Scientist: The target is the 3-phenylpropionate/cinnamic acid dioxygenase ferredoxin subunit from Advenella kashmirensis.

Target sequence: MLFACIVLPIHAAPLHIQNDVSACAAIQARAVSTQADLVLADIAIDSHKPVGDCGCLSALIQYHSEVSVGGSPQVLQSGLLAVKHSEEKRLVLATEPGLIADSPVSLRFSCAPPL

Starting minibinder sequence: EIYTVKVIVDKDDDGNISIKDYAVYDKDGKKLDVSLSKISDKVLKVAKEQWDSSLIIWNINIPLPQ

The two are predicted to dock like this:
């Protein structure tokens, strides 16, 4: 029997990935979990060329974890990542589970701003 | 309800993680005078879970005091 495709509407908040450097690195969500009050996403990064080839000024990209509250985005967590090779990483989506509750989470990746 | 903590975190050659600098802001971007002891536990937890480089700058949203 296939376990695919049956998503209960309240079962899990979806995690939507917006990847502005997709020409250089593919990014996919693997799992979402809670540990030590942190909400964590396990992501897979498949890097096939340096992000500088996608207009970044360094090997760093920035992520933002966001939820929509009343139609307005709220950033729950953001930070910098180095993308040097293909690997799996764990990212913090929120510093407490109640910040997400049942809301969909948008996980956005972009070139890091200049320091 | 939520404070934004901007932090610079460093990891030394022995793997020890420390907070080099921090600033706390309210929702309007006003800088607040908040002691390190109120935020350090959560900041260090975040850094330990997702350390990726020798210098990391984060915006960490922390709920109002319990």

Colleague: Every structure and binding verdict here comes from a computed prediction of the interface, not a measurement.

Scientist: What happens with I to M at position 60 and N to A at position 61, in the binder's third strand?

Colleague: Predicted affinity increases, and this variant becomes the working design. M60 rests against target Q77 and T95, which I60 only grazed. A61 gives up asparagine's hydrogen bond to target V75 but pairs its backbone with target L76. Either mutation could be responsible.

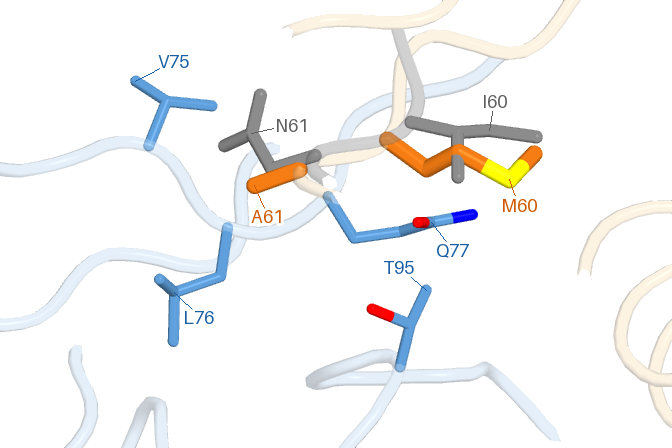
N to A at position 61 and I to M at position 60, with old side chains gray, new ones orange, and target V75, L76, Q77 and T95 blue. The close-ups each come from a single predicted structure, whose polar contacts are dashed; the text follows the consensus of the predictions, so the two can differ.

Scientist: In that strand, what about I to K at position 57, W to Q at 58, N to I at 59 and P to R at 63?

Colleague: A predicted gain, so all four carry forward. Q58 hydrogen-bonds to target Q77, I59 keeps the backbone pairing with target S78, and R63 forms a salt bridge with target E96. These polar links may outweigh the reduced packing against target L80 and L99.

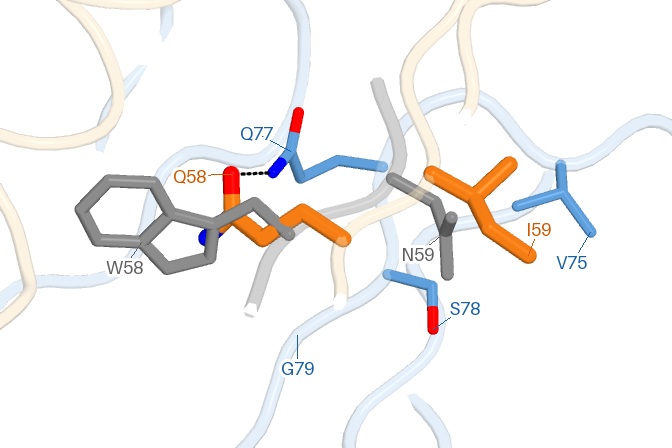
N to I at position 59 and W to Q at 58, beside target V75, Q77, S78 and G79.

Scientist: And K to E at position 38, Q to N at 50, I to A at 59 and A to N at 61?

Colleague: This variant underperforms badly in silico. Binder position 38 makes no lasting contact, and N50, in a loop, keeps glutamine's hydrogen bonds. A59 loses its packing against target S78, while N61 again bonds to target V75, so the strand mutations are plausible suspects.

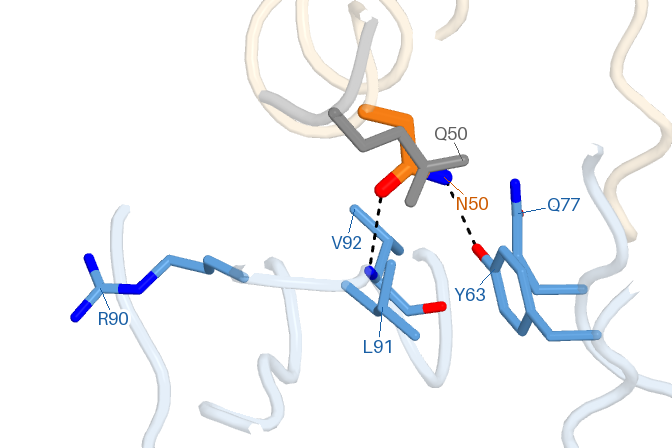
Q to N at position 50, near target Y63, R90 and V92.

Scientist: What about V to A at position 46, in the helix, with Q to N at 50 and A to Y at 61?

Colleague: A large predicted loss. The binder cannot be placed reliably, so its new contacts are unknown. Alanine may miss valine's hydrophobic contact with target L38 and V92, and tyrosine may crowd the paired strands.

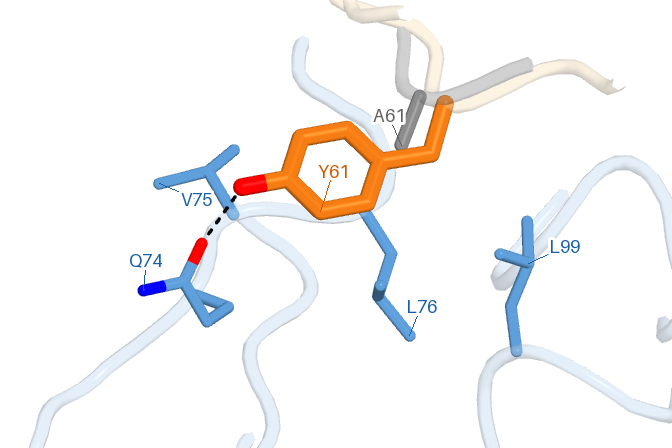
A to Y at position 61, with target Q74, V75, L76 and L99.

Scientist: Suppose we take K to E at position 45, E to I at 49, Q to N at 50 and R to K at 63.

Colleague: Predicted affinity is about level, so the working design stays. On the helix, I49 trades target L38 for L40, R90 and V92. That broader packing may offset the hydrogen bonds lost at binder position 50 and the salt bridge lost at 63.

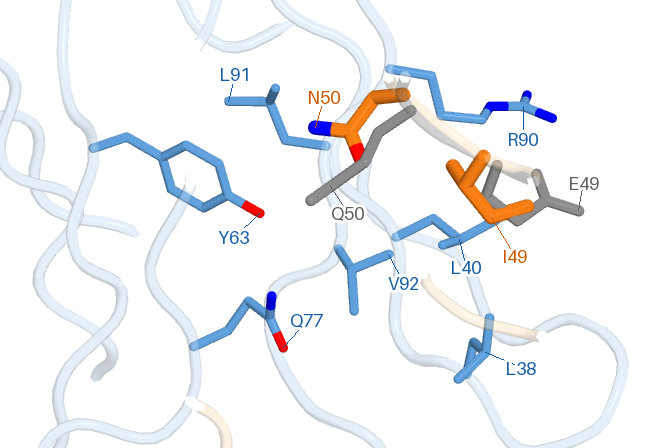
Q to N at position 50 and E to I at 49, among target L38, L40, Y63, R90 and V92.

Scientist: How do Q to I at position 58, I to T at 59 and A to N at 61 fare?

Colleague: They underperform in silico. I58 cannot make glutamine's side-chain hydrogen bond to target Q77, and T59 still pairs with target S78 but no longer packs against it. New hydrogen bonds from T59 and N61 apparently fail to compensate.

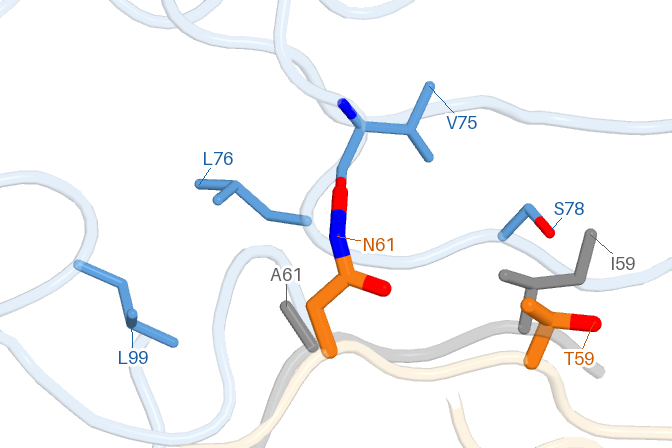
A to N at position 61 and I to T at 59, alongside target V75, L76 and S78.

Scientist: And Q to F at position 50 with A to K at 61?

Colleague: Essentially no predicted change, and neither is kept. F50 lies against target Y63, L91 and V92, perhaps making up in packing what it loses in hydrogen bonds. K61 preserves alanine's contacts and adds a bond to the backbone of target V75, so a long side chain can fit here.

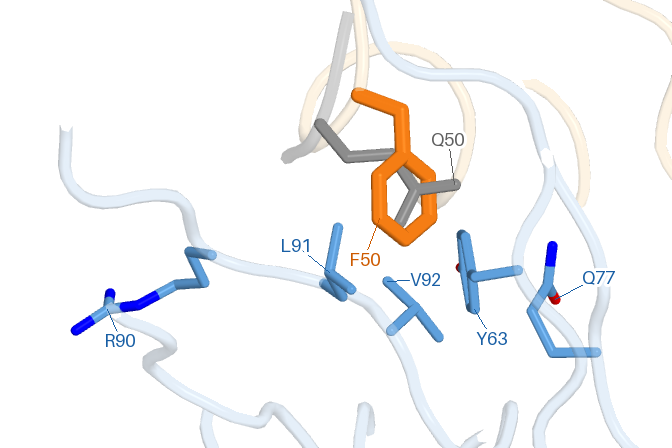
Q to F at position 50, beside target Y63, L91 and V92.

Scientist: What comes of V to I at position 46 and A to P at 61?

Colleague: Predicted affinity decreases sharply, with no dependable arrangement of the complex. Proline lacks the backbone NH used in strand pairing, which could disturb the link to target L76, though I46 may contribute too.

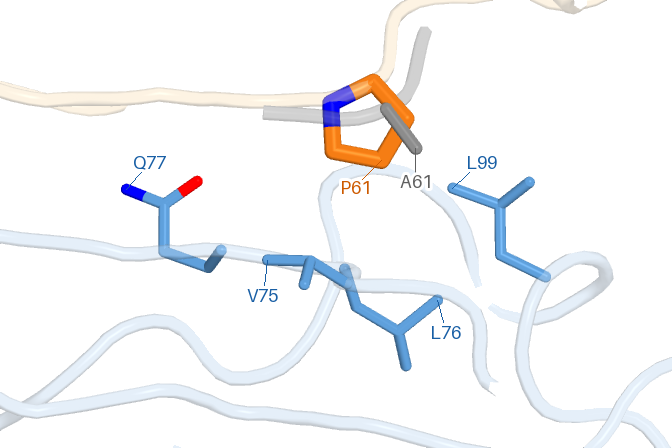
A to P at position 61, near target V75, L76 and Q77.

Scientist: What does E to Y at position 49 do alone?

Colleague: It outperforms the working design in silico and replaces it. Glutamate touched only target L38, whereas tyrosine spans Q35, A36, L38 and L40, suggesting that a broad ring suits this partly hydrophobic patch. The binder also shifts, bringing its Y3 to target Q74 and its L55 to target L80, so the benefit may not be purely local.

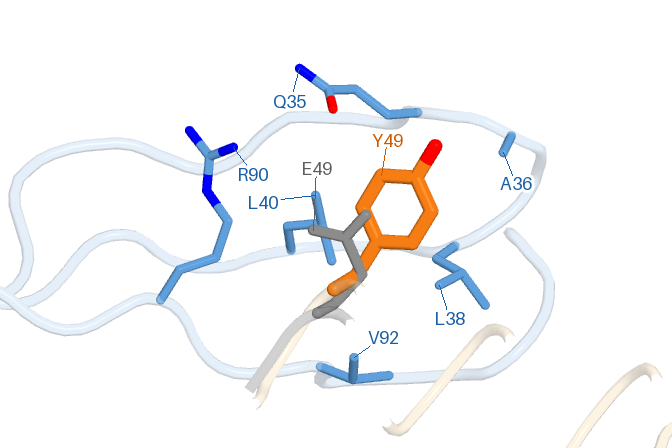
E to Y at position 49, with target Q35, A36, L38 and L40.

Scientist: Then Y to F at position 49, Q to H at 50 and L to R at 55?

Colleague: That gives a predicted loss. The binder moves, and F49 exchanges target Q35 and A36 for R90 and V92. H50 loses the bond to the backbone of target V92, and R55 abandons leucine's contact with target L80. Their effects cannot be separated.

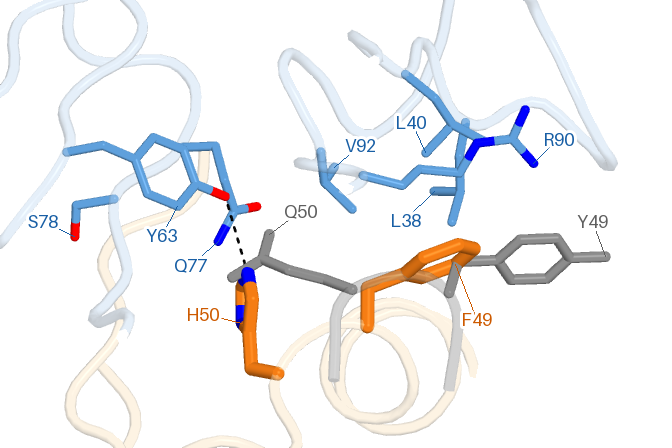
Y to F at position 49 and Q to H at 50, among target L38, L40, Y63, R90 and V92.

Scientist: How about I to T at position 8 and S to E at 54?

Colleague: Predicted affinity decreases. Loop residue E54 gains packing against target L60 and L80, but the binder shifts and its L55 leaves L80. Position 8, in the binder's first strand, has no stable target contact, so any cost there is presumably indirect, perhaps through the fold.

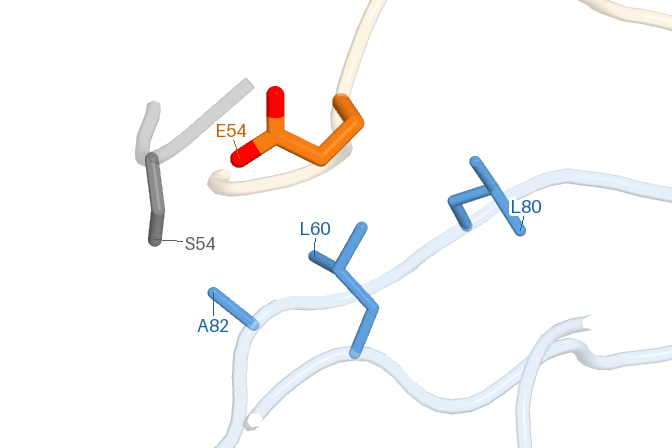
S to E at position 54 near target L60, L80 and A82, with the old binder overlaid on the new pose.

Scientist: And L to M at position 55 with R to K at 63?

Colleague: The pair underperforms in silico. M55 lets go of target L80. In the current working design, R63 hydrogen-bonds to target V75, L76 and T95, while K63 merely brushes target L99. Either loss could matter.

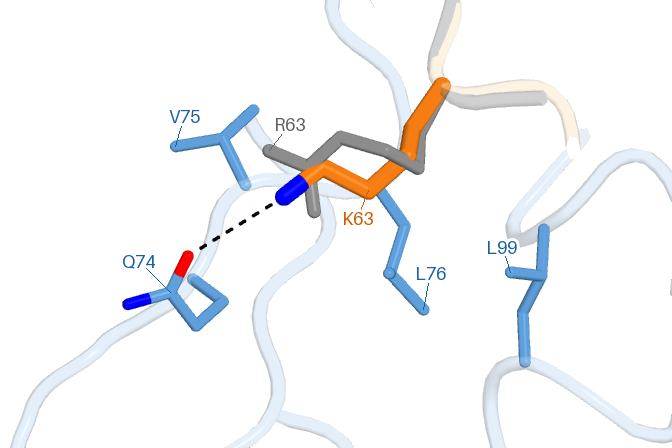
R to K at position 63, beside target V75, L76 and L99.

Scientist: What about E to G at position 1, W to P at 51, S to E at 54 and I to S at 56?

Colleague: A predicted gain, making this the working design. G1 stays out of contact, but as the binder repositions, P51 meets target L80 and L81, E54 meets L60, and S56 meets L80. Their predecessors made little or no contact, so the loop may now fit these leucines better. E54 also appears in a variant that underperforms, so context seems to matter.

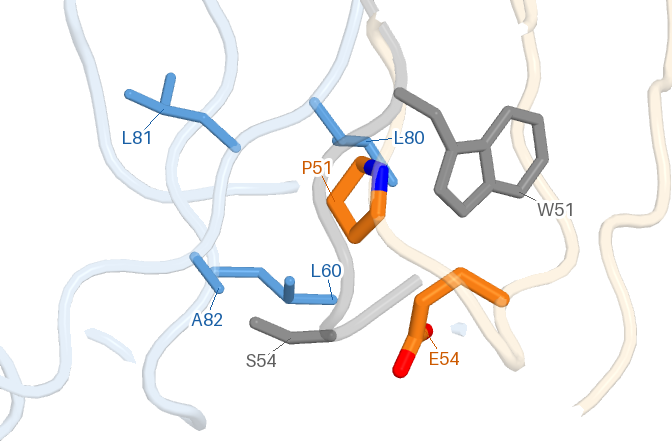
W to P at position 51 and S to E at 54 near target L60, L80 and L81, with the old binder overlaid on the new pose.

Scientist: Back in the third strand, what of I to F at position 59, M to Y at 60 and I to E at 62?

Colleague: Predicted affinity falls steeply. F59 loses the backbone pairing with target S78, and Y60 keeps target Q77 but loses T95. Binder position 62 remains marginal to the interface. The rings may be too bulky for close strand pairing.

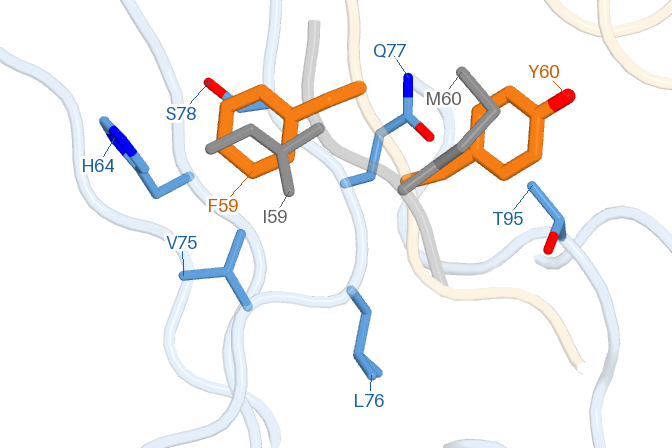
I to F at position 59 and M to Y at 60, alongside target V75, Q77, S78 and T95.

Scientist: And I to V at position 2, Y to F at 49 and M to W at 60?

Colleague: This underperforms by a wide margin in silico. F49 retains tyrosine's contacts, but the shorter V2 scarcely reaches target L99, and W60 loses methionine's packing against target Q77 and T95. Those two seem the likelier causes.

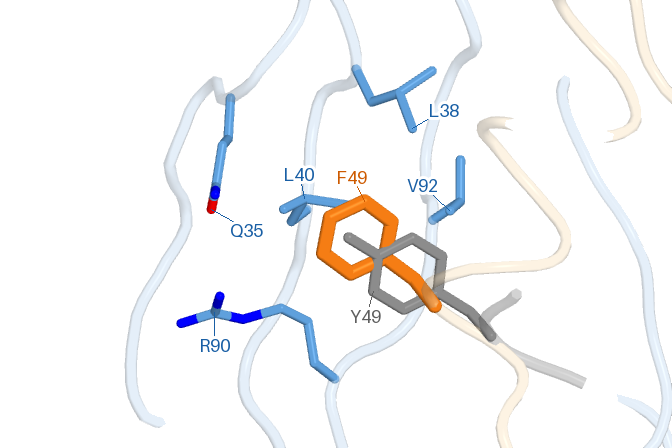
Y to F at position 49, with target L38, L40, R90 and V92.

Scientist: What follows from K to R at position 42, Q to N at 50, S to W at 56 and K to H at 57?

Colleague: A predicted loss. On the helix, R42 drops lysine's hydrogen bond and packing with target T95, and N50 drops glutamine's bond to the backbone of target L80. W56 still touches that leucine, and binder position 57 had little contact to lose, so the missing bonds may explain it.

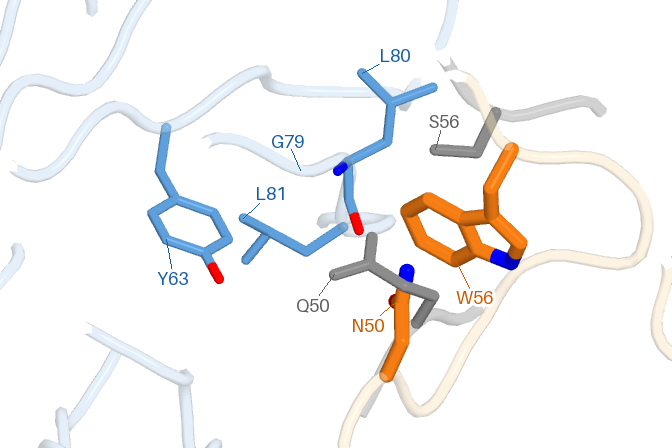
Q to N at position 50 and S to W at 56, near target Y63, G79, L80 and L81.

Scientist: What about A to N at position 61 by itself?

Colleague: Predicted affinity decreases greatly. N61 gains a hydrogen bond to the backbone of target V75 but stops packing against target L76. Nearby, binder I59 loses its contact with target V75 and a bond to S78. Asparagine does pack against L76 in earlier variants, so its cost may lie in how it seats the whole strand.

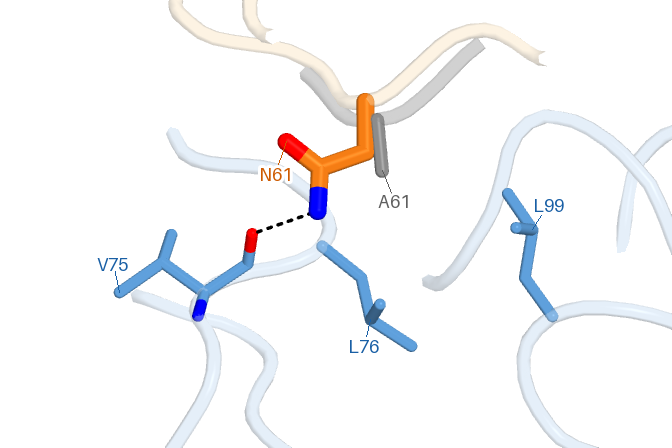
A to N at position 61, beside target V75, L76 and L99.

Scientist: And L to I at position 55, A to P at 61 and R to A at 63?

Colleague: The predicted loss is large. I55 gains contact with target L80 and L81, but P61 breaks the backbone pairing with target L76, and A63 cannot form the salt bridge to target E96. The damage along the strand probably dominates.

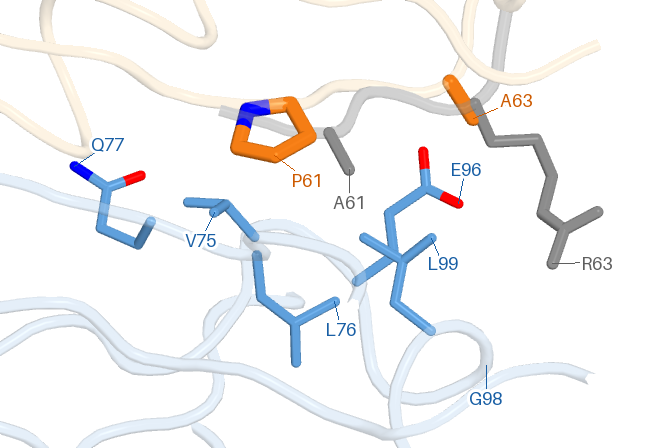
A to P at position 61 and R to A at 63, with target L76, E96 and L99.

Scientist: How do D to Y at position 10, K to A at 45 and Q to V at 50 fare?

Colleague: They outperform the working design in silico and are kept. The contacts do not explain why: Y10 has no lasting target partner, A45 only skims target L38, and V50 loses glutamine's bond to target L80.

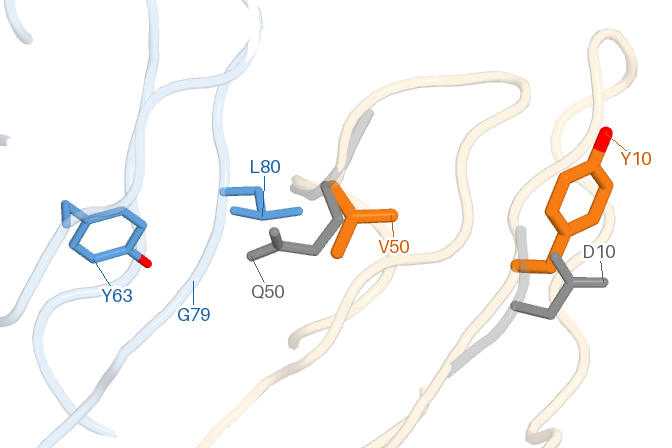
Q to V at position 50 and D to Y at 10, with target Y63, G79 and L80.

Scientist: Which design is best overall?

Colleague: That last variant, which far outperforms the starting design in silico and has a confidently predicted interface.

Final sequence: GIYTVKVIVYKDDDGNISIKDYAVYDKDGKKLDVSLSKISDKVLAVAKYVPDSELSKQIMAIRLPQ

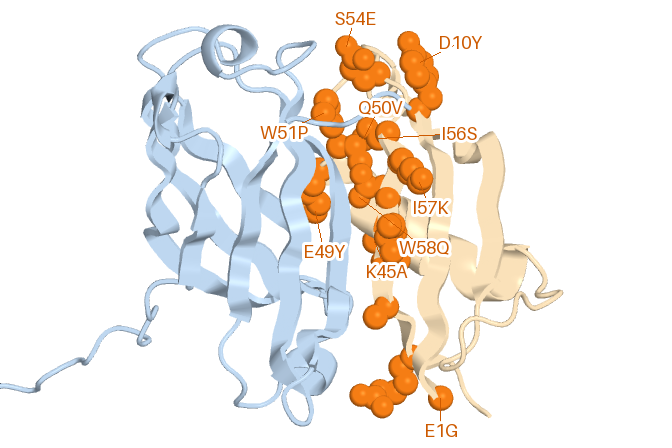
The final complex, with the target pale blue, the binder pale orange and side chains that differ from the start as orange spheres.

Scientist: So what does this target want from a binder?

Colleague: The predictions favor a strand whose backbone pairs with target S78 and L76, through binder I59 and A61. Alanine clearly beats asparagine at 61, although lysine is tolerated in one combination. Around that pairing, they favor a hydrogen-bonding Q58 for target Q77, a flexible hydrophobic M60 against target T95, and a positive R63 for target E96, all supported only by grouped mutations.

On the binder's helix, aromatic Y49 is favored over glutamate on its own and ends up against target L40, R90 and V92. Hydrophobic V46 covers target L38 and V92, while positive K42 reaches target D37 and T95. The binder's P51, E54 and L55 loop packs against target leucines, as does its I2.

The predictions argue against proline or asparagine at binder position 61 and, less directly, against bulky aromatics at 59 through 61. Hydrogen bonds at position 50 appear dispensable, and an added hydrogen bond seems a poor trade when it unsettles the paired strand.